Designing a nanobody against ZapA

The target is ZapA, a cell division protein from Pseudomonadota.

Target sequence: MSNTSLGAELQQLSYSLEILIIKEPDIDRKEQLREKLQKVLNIIRELVDANVLAATQEYTKARESVEQVNAKILVAIQDLAKVAETINNVSKALDILEKLLKAAKP

Starting nanobody sequence: QVQLQESGGGLVQAGGSLRLSCAASGSISKNPVMTWYRQAPGKQREWVATMLIGGQLVYASSVEGRFTLSRDNAKNTVYLQMNSLKPEDTAVYYCNLYQNFQRYWGQGTQVTVSS

In silico complex, binder last:
């Protein structure tokens, strides 16, 4: 399996979260998903501005974390009972993305 | 730059079928996210179906089992096959492409389903 780029995985993450928000009927979980999506979009903008290098361990860890969360979101789209767990997994991926961002800034 | 052209809309009787096309031109990435939305008069735009980066297909509950997404890679074209159409499916259908964190919209194609 070729490595999908972090950029491609982040595109998937942002759009699949939008789909999950559309499908989620619970207002509180829907708002939690919106909050996570906003944080994802903010981090994407900052990572683009920072010209992140693909050769770092932080990049690799972030890419793998987002790839795993993307797989979980696809399951949650088909089974909304998994949304609360998925929100937690997005939060963990955001923590790893923030570490990547800090490592990219001097 | 990306440009989208929808086609294939029209008037059809309930129970009938239509196939919508969305042809993309310009600088198209390998795996854009392609989405159909629809908007009926006086209503908010509604998500219909999405083809995600890995080719995974997701549908709104209202169309699942009746609508099918597909792609012709050689033509950079996504299709929405709409079967068992209902008057409630009447709307302008919009194609959306998402790549490089940018969204591109077509101008829409009208679908009218008569009873």
């Amino acid at each position: 399996m070729s490595n999908t780029s972090l950029g491609a995985e982040l595109q998937q993450l942002s759009y699949s979260l939008e789909i999950l928000i559309i499908k989620e009927p619970d207002i509180d979980r829907k708002e939690q998903l919106r909050e996570k999506l906003q944080k994802v979009l903010n981090i994407i903008r900052e990572l683009v501005d920072a010209n992140v290098l693909a050769a770092t361990q932080e990049y690799t860890k972030a890419r793998e974390s987002v790839e795993q969360v993307n797989a979980k979101i696809l399951v949650a789209i088909q089974d909304l009972a998994k949304v609360a767990e998925t929100i937690n997994n997005v939060s963990k991926a955001l923590d790893i993305l923030e570490k990547l961002l800090k490592a990219a800034k001097p | 730059q990306v440009q989208l052209q929808e086609s294939g809309g029209g008037l059809v009787q309930a129970g009938g079928s239509l196939r919508l096309s969305c042809a993309a031109s310009g600088s198209i990435s390998k795996n854009p996210v392609m989405t159909w939305y629809r908007q009926a008069p006086g209503k908010q735009r509604e998500w219909v179906a999405t083809m995600l980066i890995g080719g995974q297909l997701v549908y709104a509950s209202s169309v699942e089992g009746r609508f099918t997404l597909s792609r012709d890679n050689a033509k950079n074209t996504v299709y929405l096959q709409m079967n068992s159409l209902k008057p409630e499916d009447t709307a302008v259908y919009y194609c959306n492409l998402y790549q490089n964190f940018q969204r591109y919209w077509g101008q829409g194609t009208q679908v009218t389903v008569s009873s």

The site is mostly helical. At the start, the binder's three CDR loops and framework surround target Y15, reaching nearby Q11, Q12, E18 and I19. Numbering is sequential along each chain, with no antibody scheme, and every edit is in the binder. All structures here are computed, so every binding effect is a prediction rather than a measurement.

1. Statement: G54K with Y98R would impair recognition of the target. True? Result: Not true; predicted recognition improves, and this becomes the running best. In CDR2, binder G54 has no steady contact, whereas K54 forms salt bridges with target E9 and E67. In CDR3, binder R98 gives up the tyrosine's contacts with target Q11 and S14, keeps Y15 and pairs with E18. Matching positive charges to acidic residues probably helps, though neither edit is isolated.

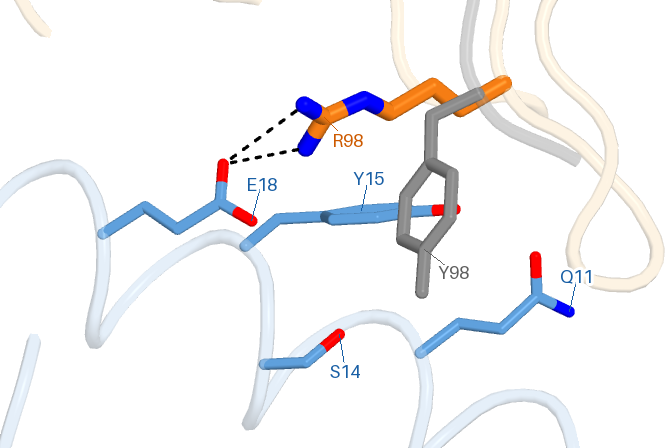
Y98R beside target Q11, S14, Y15 and E18, with the old side chain gray, the new one orange and target residues blue. Here and below, any dashes link polar atoms that lie close in one sampled model; the text goes by what most predictions agree on, which may be fewer bonds.

2. Does R98K reduce how well the binder holds onto the target? Result: No, the modelled hold becomes firmer, and K98 is carried forward. Lysine still lies against target Y15 but loses the E18 salt bridge, while binder F101 loses contacts with target G7 and Q11. These losses do not explain the gain.

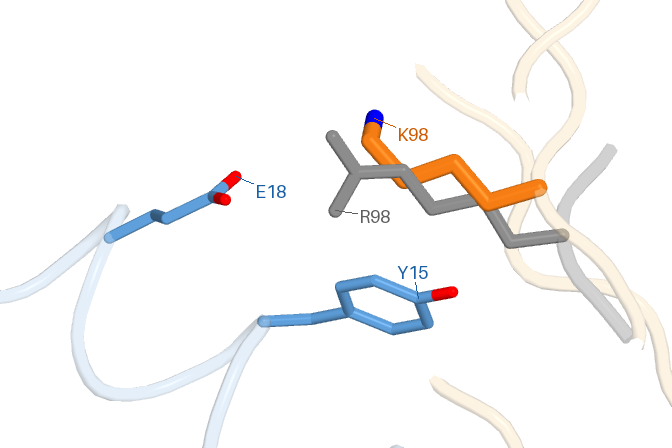
R98K near target Y15 and E18.

3. Give a verdict on K98I with R103H: tighter, looser, or same binding? Result: Looser, as predicted against the running best. Binder I98 keeps target Y15 and adds Q11 contacts. In CDR3, binder H103 touches target Y15 but loses the arginine's salt bridge to E18. Removing two positive charges near that glutamate may be the cost.

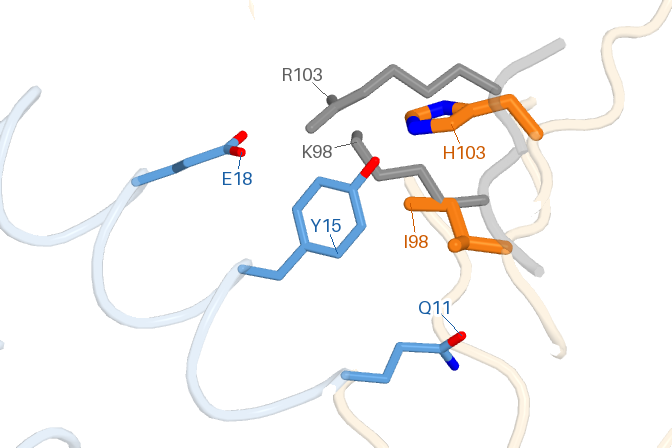
K98I and R103H near target Q11, Y15 and E18.

4. How do L52S and I53V affect the thermodynamic favourability of binding? Result: The predicted favourability falls sharply. In the running best, both CDR2 residues rest against target Q12, and binder I53 also reaches A8. The edited binder cannot be placed reliably, so its contacts are unknown. Shrinking both side chains may remove too much nonpolar surface.

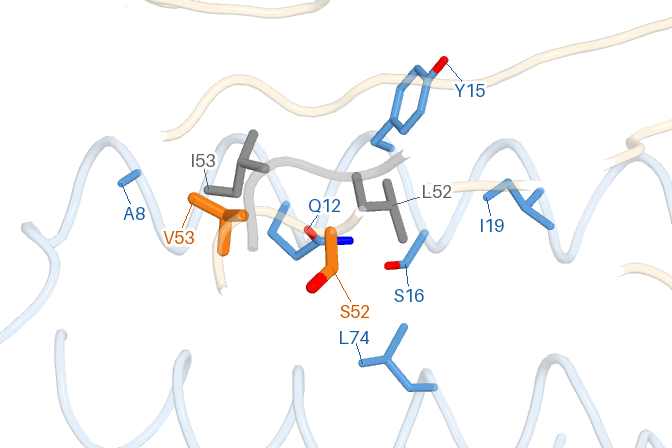
L52S and I53V with target A8, Q12, Y15, S16, I19 and L74.

5. Statement: I53S would impair recognition of the target. True? Result: True, predicted recognition is impaired. Binder S53 hydrogen-bonds to target Q12 but loses the isoleucine's packing against A8 and Q12 and its backbone hydrogen bond. A small polar group seems a poor substitute here.

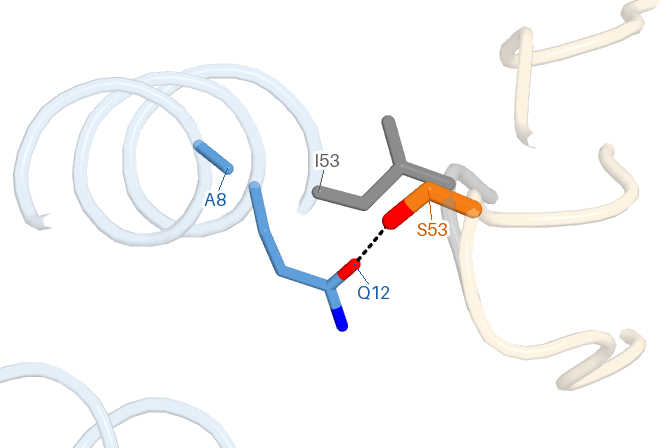
I53S beside target A8 and Q12.

6. Do K54R and F101Q loosen the binder's hold? Result: Yes, the modelled hold is reduced. Binder R54 keeps the salt bridge to target E9. In CDR3, binder F101 sits against target Q11 and I44, which Q101 only grazes. The lost aromatic packing is the likelier cause, although the edits come together.

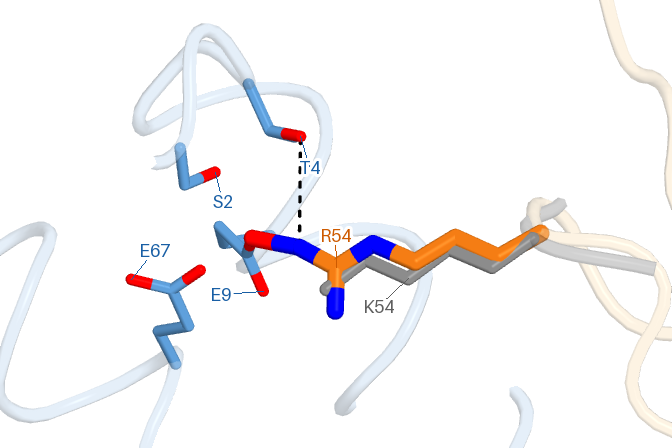
K54R near target S2, T4, E9 and E67.

7. What is your verdict on V33F with V58Y: tighter, looser, or the same? Result: Predicted binding is looser. In CDR1, binder F33 keeps the valine's contact with target Y15 and adds I19. In CDR2, binder Y58 trades target I19 and I77 for L74. Neighbouring contacts shift too, suggesting that the two rings disturb the fit.

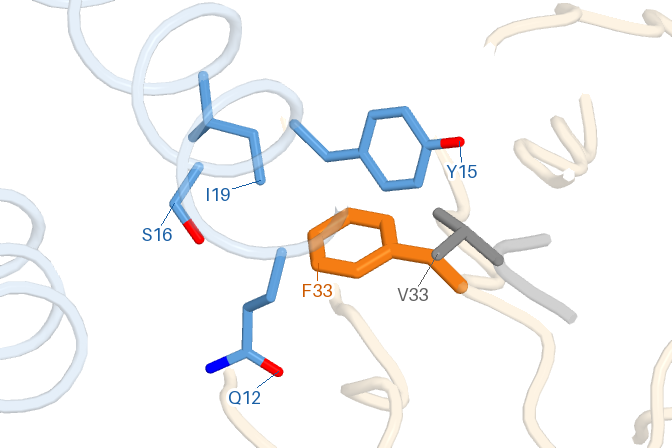
V33F near target Q12, Y15, S16 and I19.

8. How is the favourability of binding affected by V33I and L52F? Result: It goes up in the model, and both edits join the running best. Binder I33 extends from target Y15 to Q11 and Q12. Binder L52 touches only target Q12, whereas F52 also reaches Y15, S16, I19 and L74. The larger nonpolar pair plausibly fills space along the helix, with the credit unresolved between them.

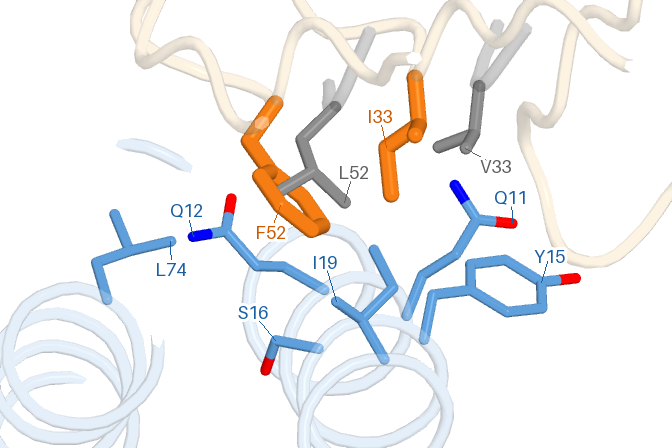
V33I and L52F among target Q11, Q12, Y15, S16, I19 and L74.

9. Statement: V58L with N100Y would impair recognition. True? Result: True, according to the prediction. Binder L58 adds target L74 and Q78 to the valine's I77 contact. In CDR3, binder Y100 makes a backbone hydrogen bond to target Q11, which N100 only brushes. Binder F52, however, loses target Y15, so the added bulk may shift the fit.

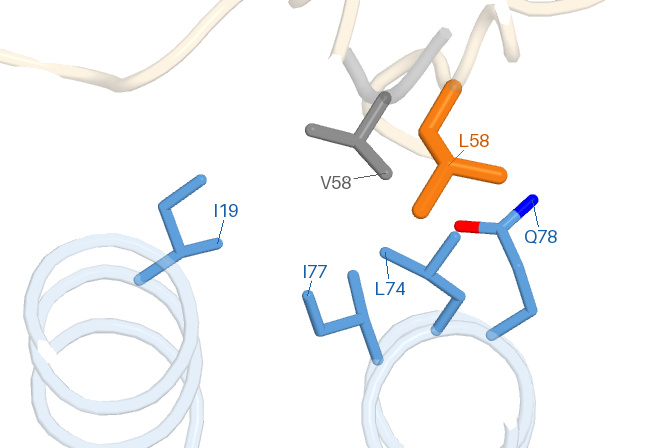
V58L near target I19, L74, I77 and Q78.

10. Does N31V reduce the binder's hold on the target? Result: No, the modelled hold is about the same, and the running best stands. In CDR1, binder N31 skims target T4, and V31 skims T4 and A8. Such marginal contact probably makes the side chain matter little.

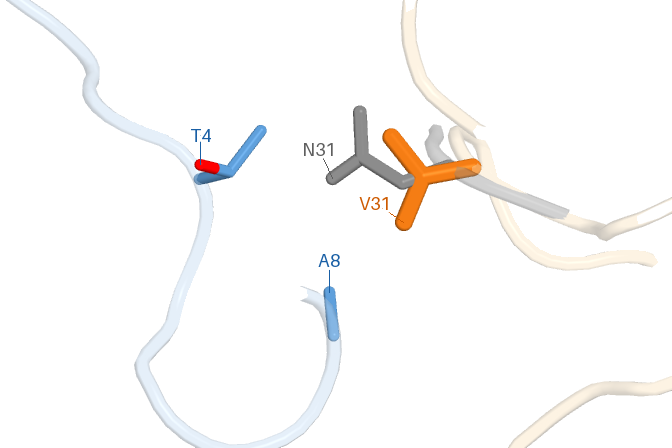
N31V near target T4 and A8.

11. Give a verdict on K30R with R103H: tighter, looser, or the same? Result: About the same by prediction, so neither is kept. In the running best, binder K30 in CDR1 only grazes target S2, and binder R103 only grazes target Y15. Neither replacement makes steady contact. With no E18 salt bridge at stake this time, there seems little to lose.

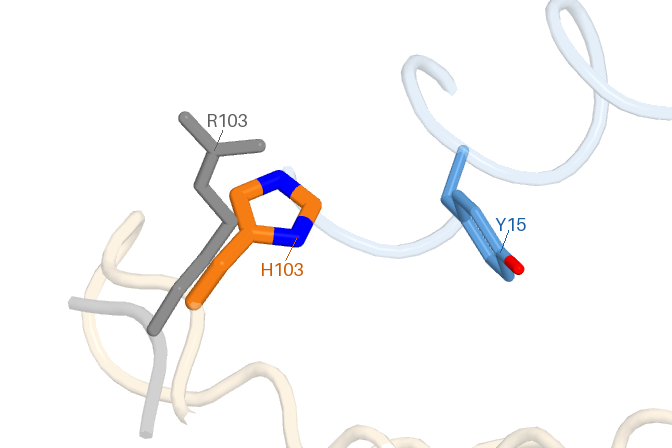
R103H near target Y15.

12. What do I33Y and K98H do to the favourability of binding? Result: The computed favourability drops steeply. Binder Y33 keeps target Q11, Q12 and Y15 and adds hydrogen bonds to Q12. Binder H98 keeps target Y15 but loses the backbone hydrogen bond to Q11. Crowding at 33 or the loss of charge at 98 could be responsible.

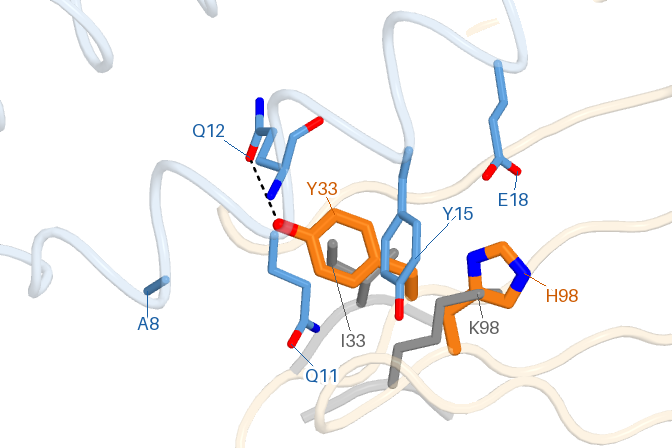
I33Y and K98H with target A8, Q11, Q12, Y15 and E18.

13. Statement: I53Q would impair recognition. True? Result: True, modelled recognition suffers. Binder I53 now lies across target T4, A8, E9 and Q12. Glutamine keeps A8 and Q12 and hydrogen-bonds to the A8 backbone, but loses T4, E9 and the backbone bond to Q12. Again, a polar bond apparently cannot replace the isoleucine's fit.

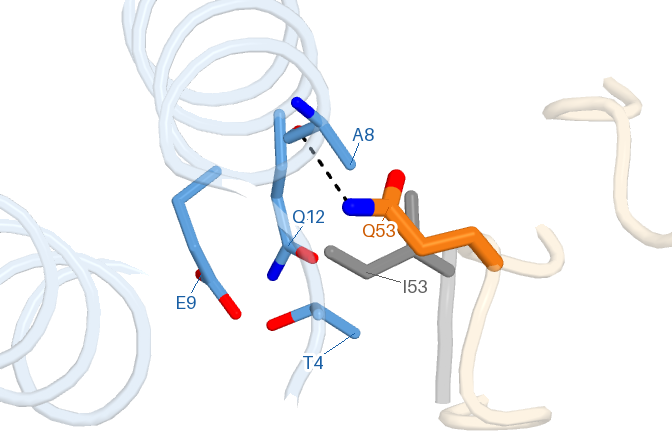
I53Q beside target T4, A8, E9 and Q12.

14. Do I28V and K98R weaken the binder's hold? Result: No, the predicted hold becomes firmer, and both are carried forward. Binder position 28 in CDR1 has no steady contact either way. Binder R98 keeps the lysine's contacts with target Q11 and Y15 and regains the E18 salt bridge. That may help, but lysine wins in design 2, so either the changed surroundings or I28V could matter.

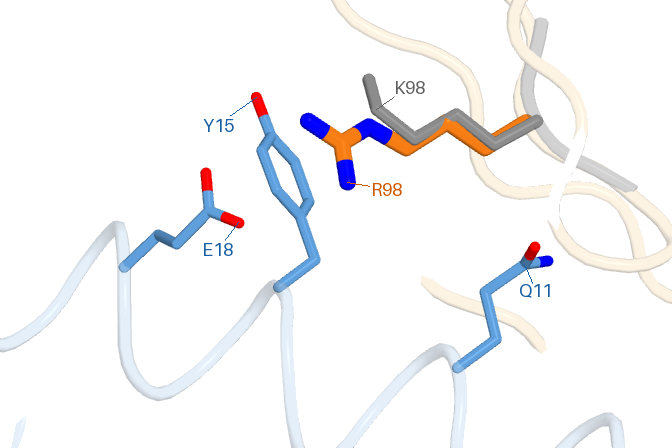
K98R beside target Q11, Y15 and E18.

15. Your verdict on I53V alone: tighter, looser, or the same? Result: Looser, in the model. Binder V53 keeps its packing and backbone hydrogen bond with target Q12 but no longer reaches T4, A8 or E9. Being nonpolar seems insufficient without the isoleucine's extra length.

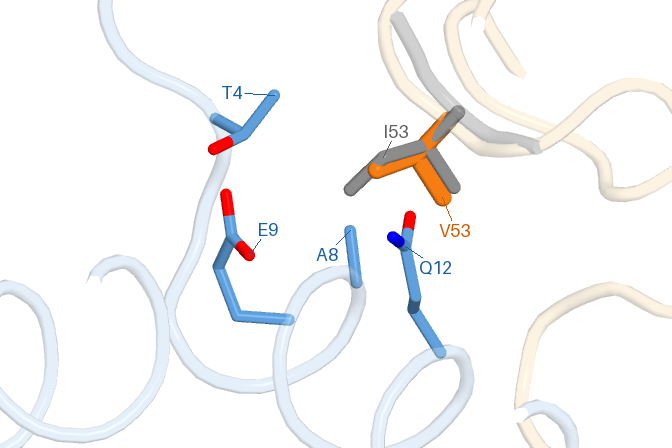
I53V beside target T4, A8, E9 and Q12.

16. How does V58Y alone affect the favourability of binding? Result: It is predicted to go down. Binder Y58 keeps target I77, adds L74 and Q78, and hydrogen-bonds to the L74 backbone, while binder W47 loses target K23. The added contacts do not account for the decline; the ring may be too large here.

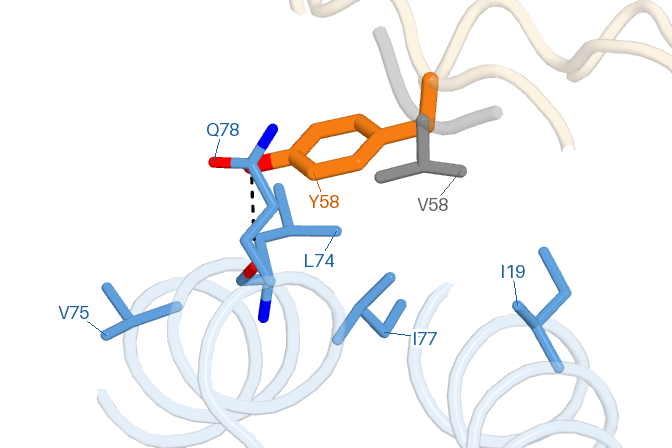
V58Y near target I19, L74, V75, I77 and Q78.

17. Statement: K54S with R98F would impair recognition. True? Result: True, predicted recognition is impaired. Binder S54 loses the salt bridges to target E9 and E67 and only brushes T4. Binder F98 rests against target Q11 and Y15 but loses the E18 salt bridge and the backbone bond to Q11. The missing charge pairs probably explain the decline.

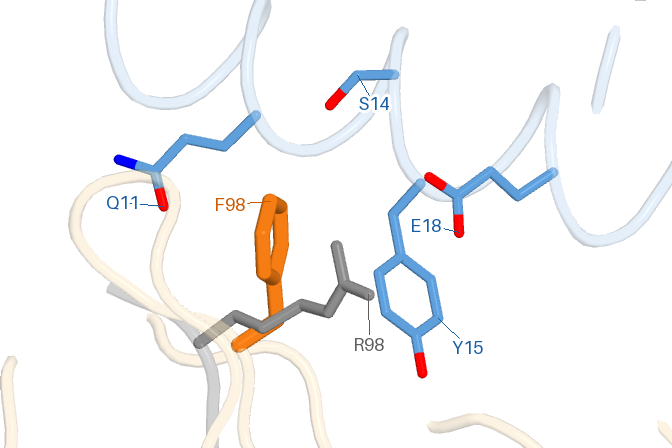
R98F near target Q11, S14, Y15 and E18.

The overall best is design 14, carrying I28V, V33I, L52F, G54K and Y98R. It is predicted to bind far better than the start, with a confidently modelled interface.

Final sequence: QVQLQESGGGLVQAGGSLRLSCAASGSVSKNPIMTWYRQAPGKQREWVATMFIKGQLVYASSVEGRFTLSRDNAKNTVYLQMNSLKPEDTAVYYCNLRQNFQRYWGQGTQVTVSS

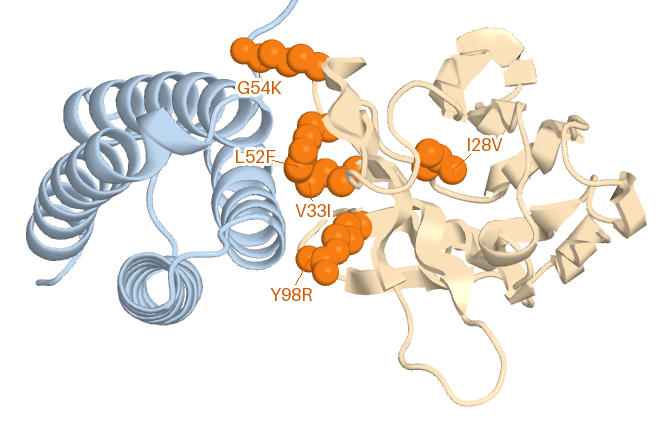
The final complex, with the target pale blue, the binder pale orange and side chains that differ from the start as orange spheres.

The predictions favor a binder that encloses target Y15, with hydrogen bonds from binder T35 and Y37 and packing from I33, T50 and F52. They favor isoleucine at binder 53, spanning target T4, A8, E9 and Q12; serine, glutamine and valine each fare worse. Binder W47 covers target I19 and I22, and the ring of binder F101 lies against target G7, L10, Q11 and I44.

They also favor long, positively charged side chains: lysine at binder 54 facing target E9 and E67, and arginine or lysine at binder 98 beside target Y15 and E18. Binder 58 appears best left as a compact valine against target I77.

The changes to avoid are shrinking binder 52 and 53 together, enlarging 58 and, on the evidence of paired edits only, placing an aromatic ring at 33, swapping the ring at 101 for a polar group, or removing the charges at 54 and 98. Extra contacts alone do not reliably improve predicted binding.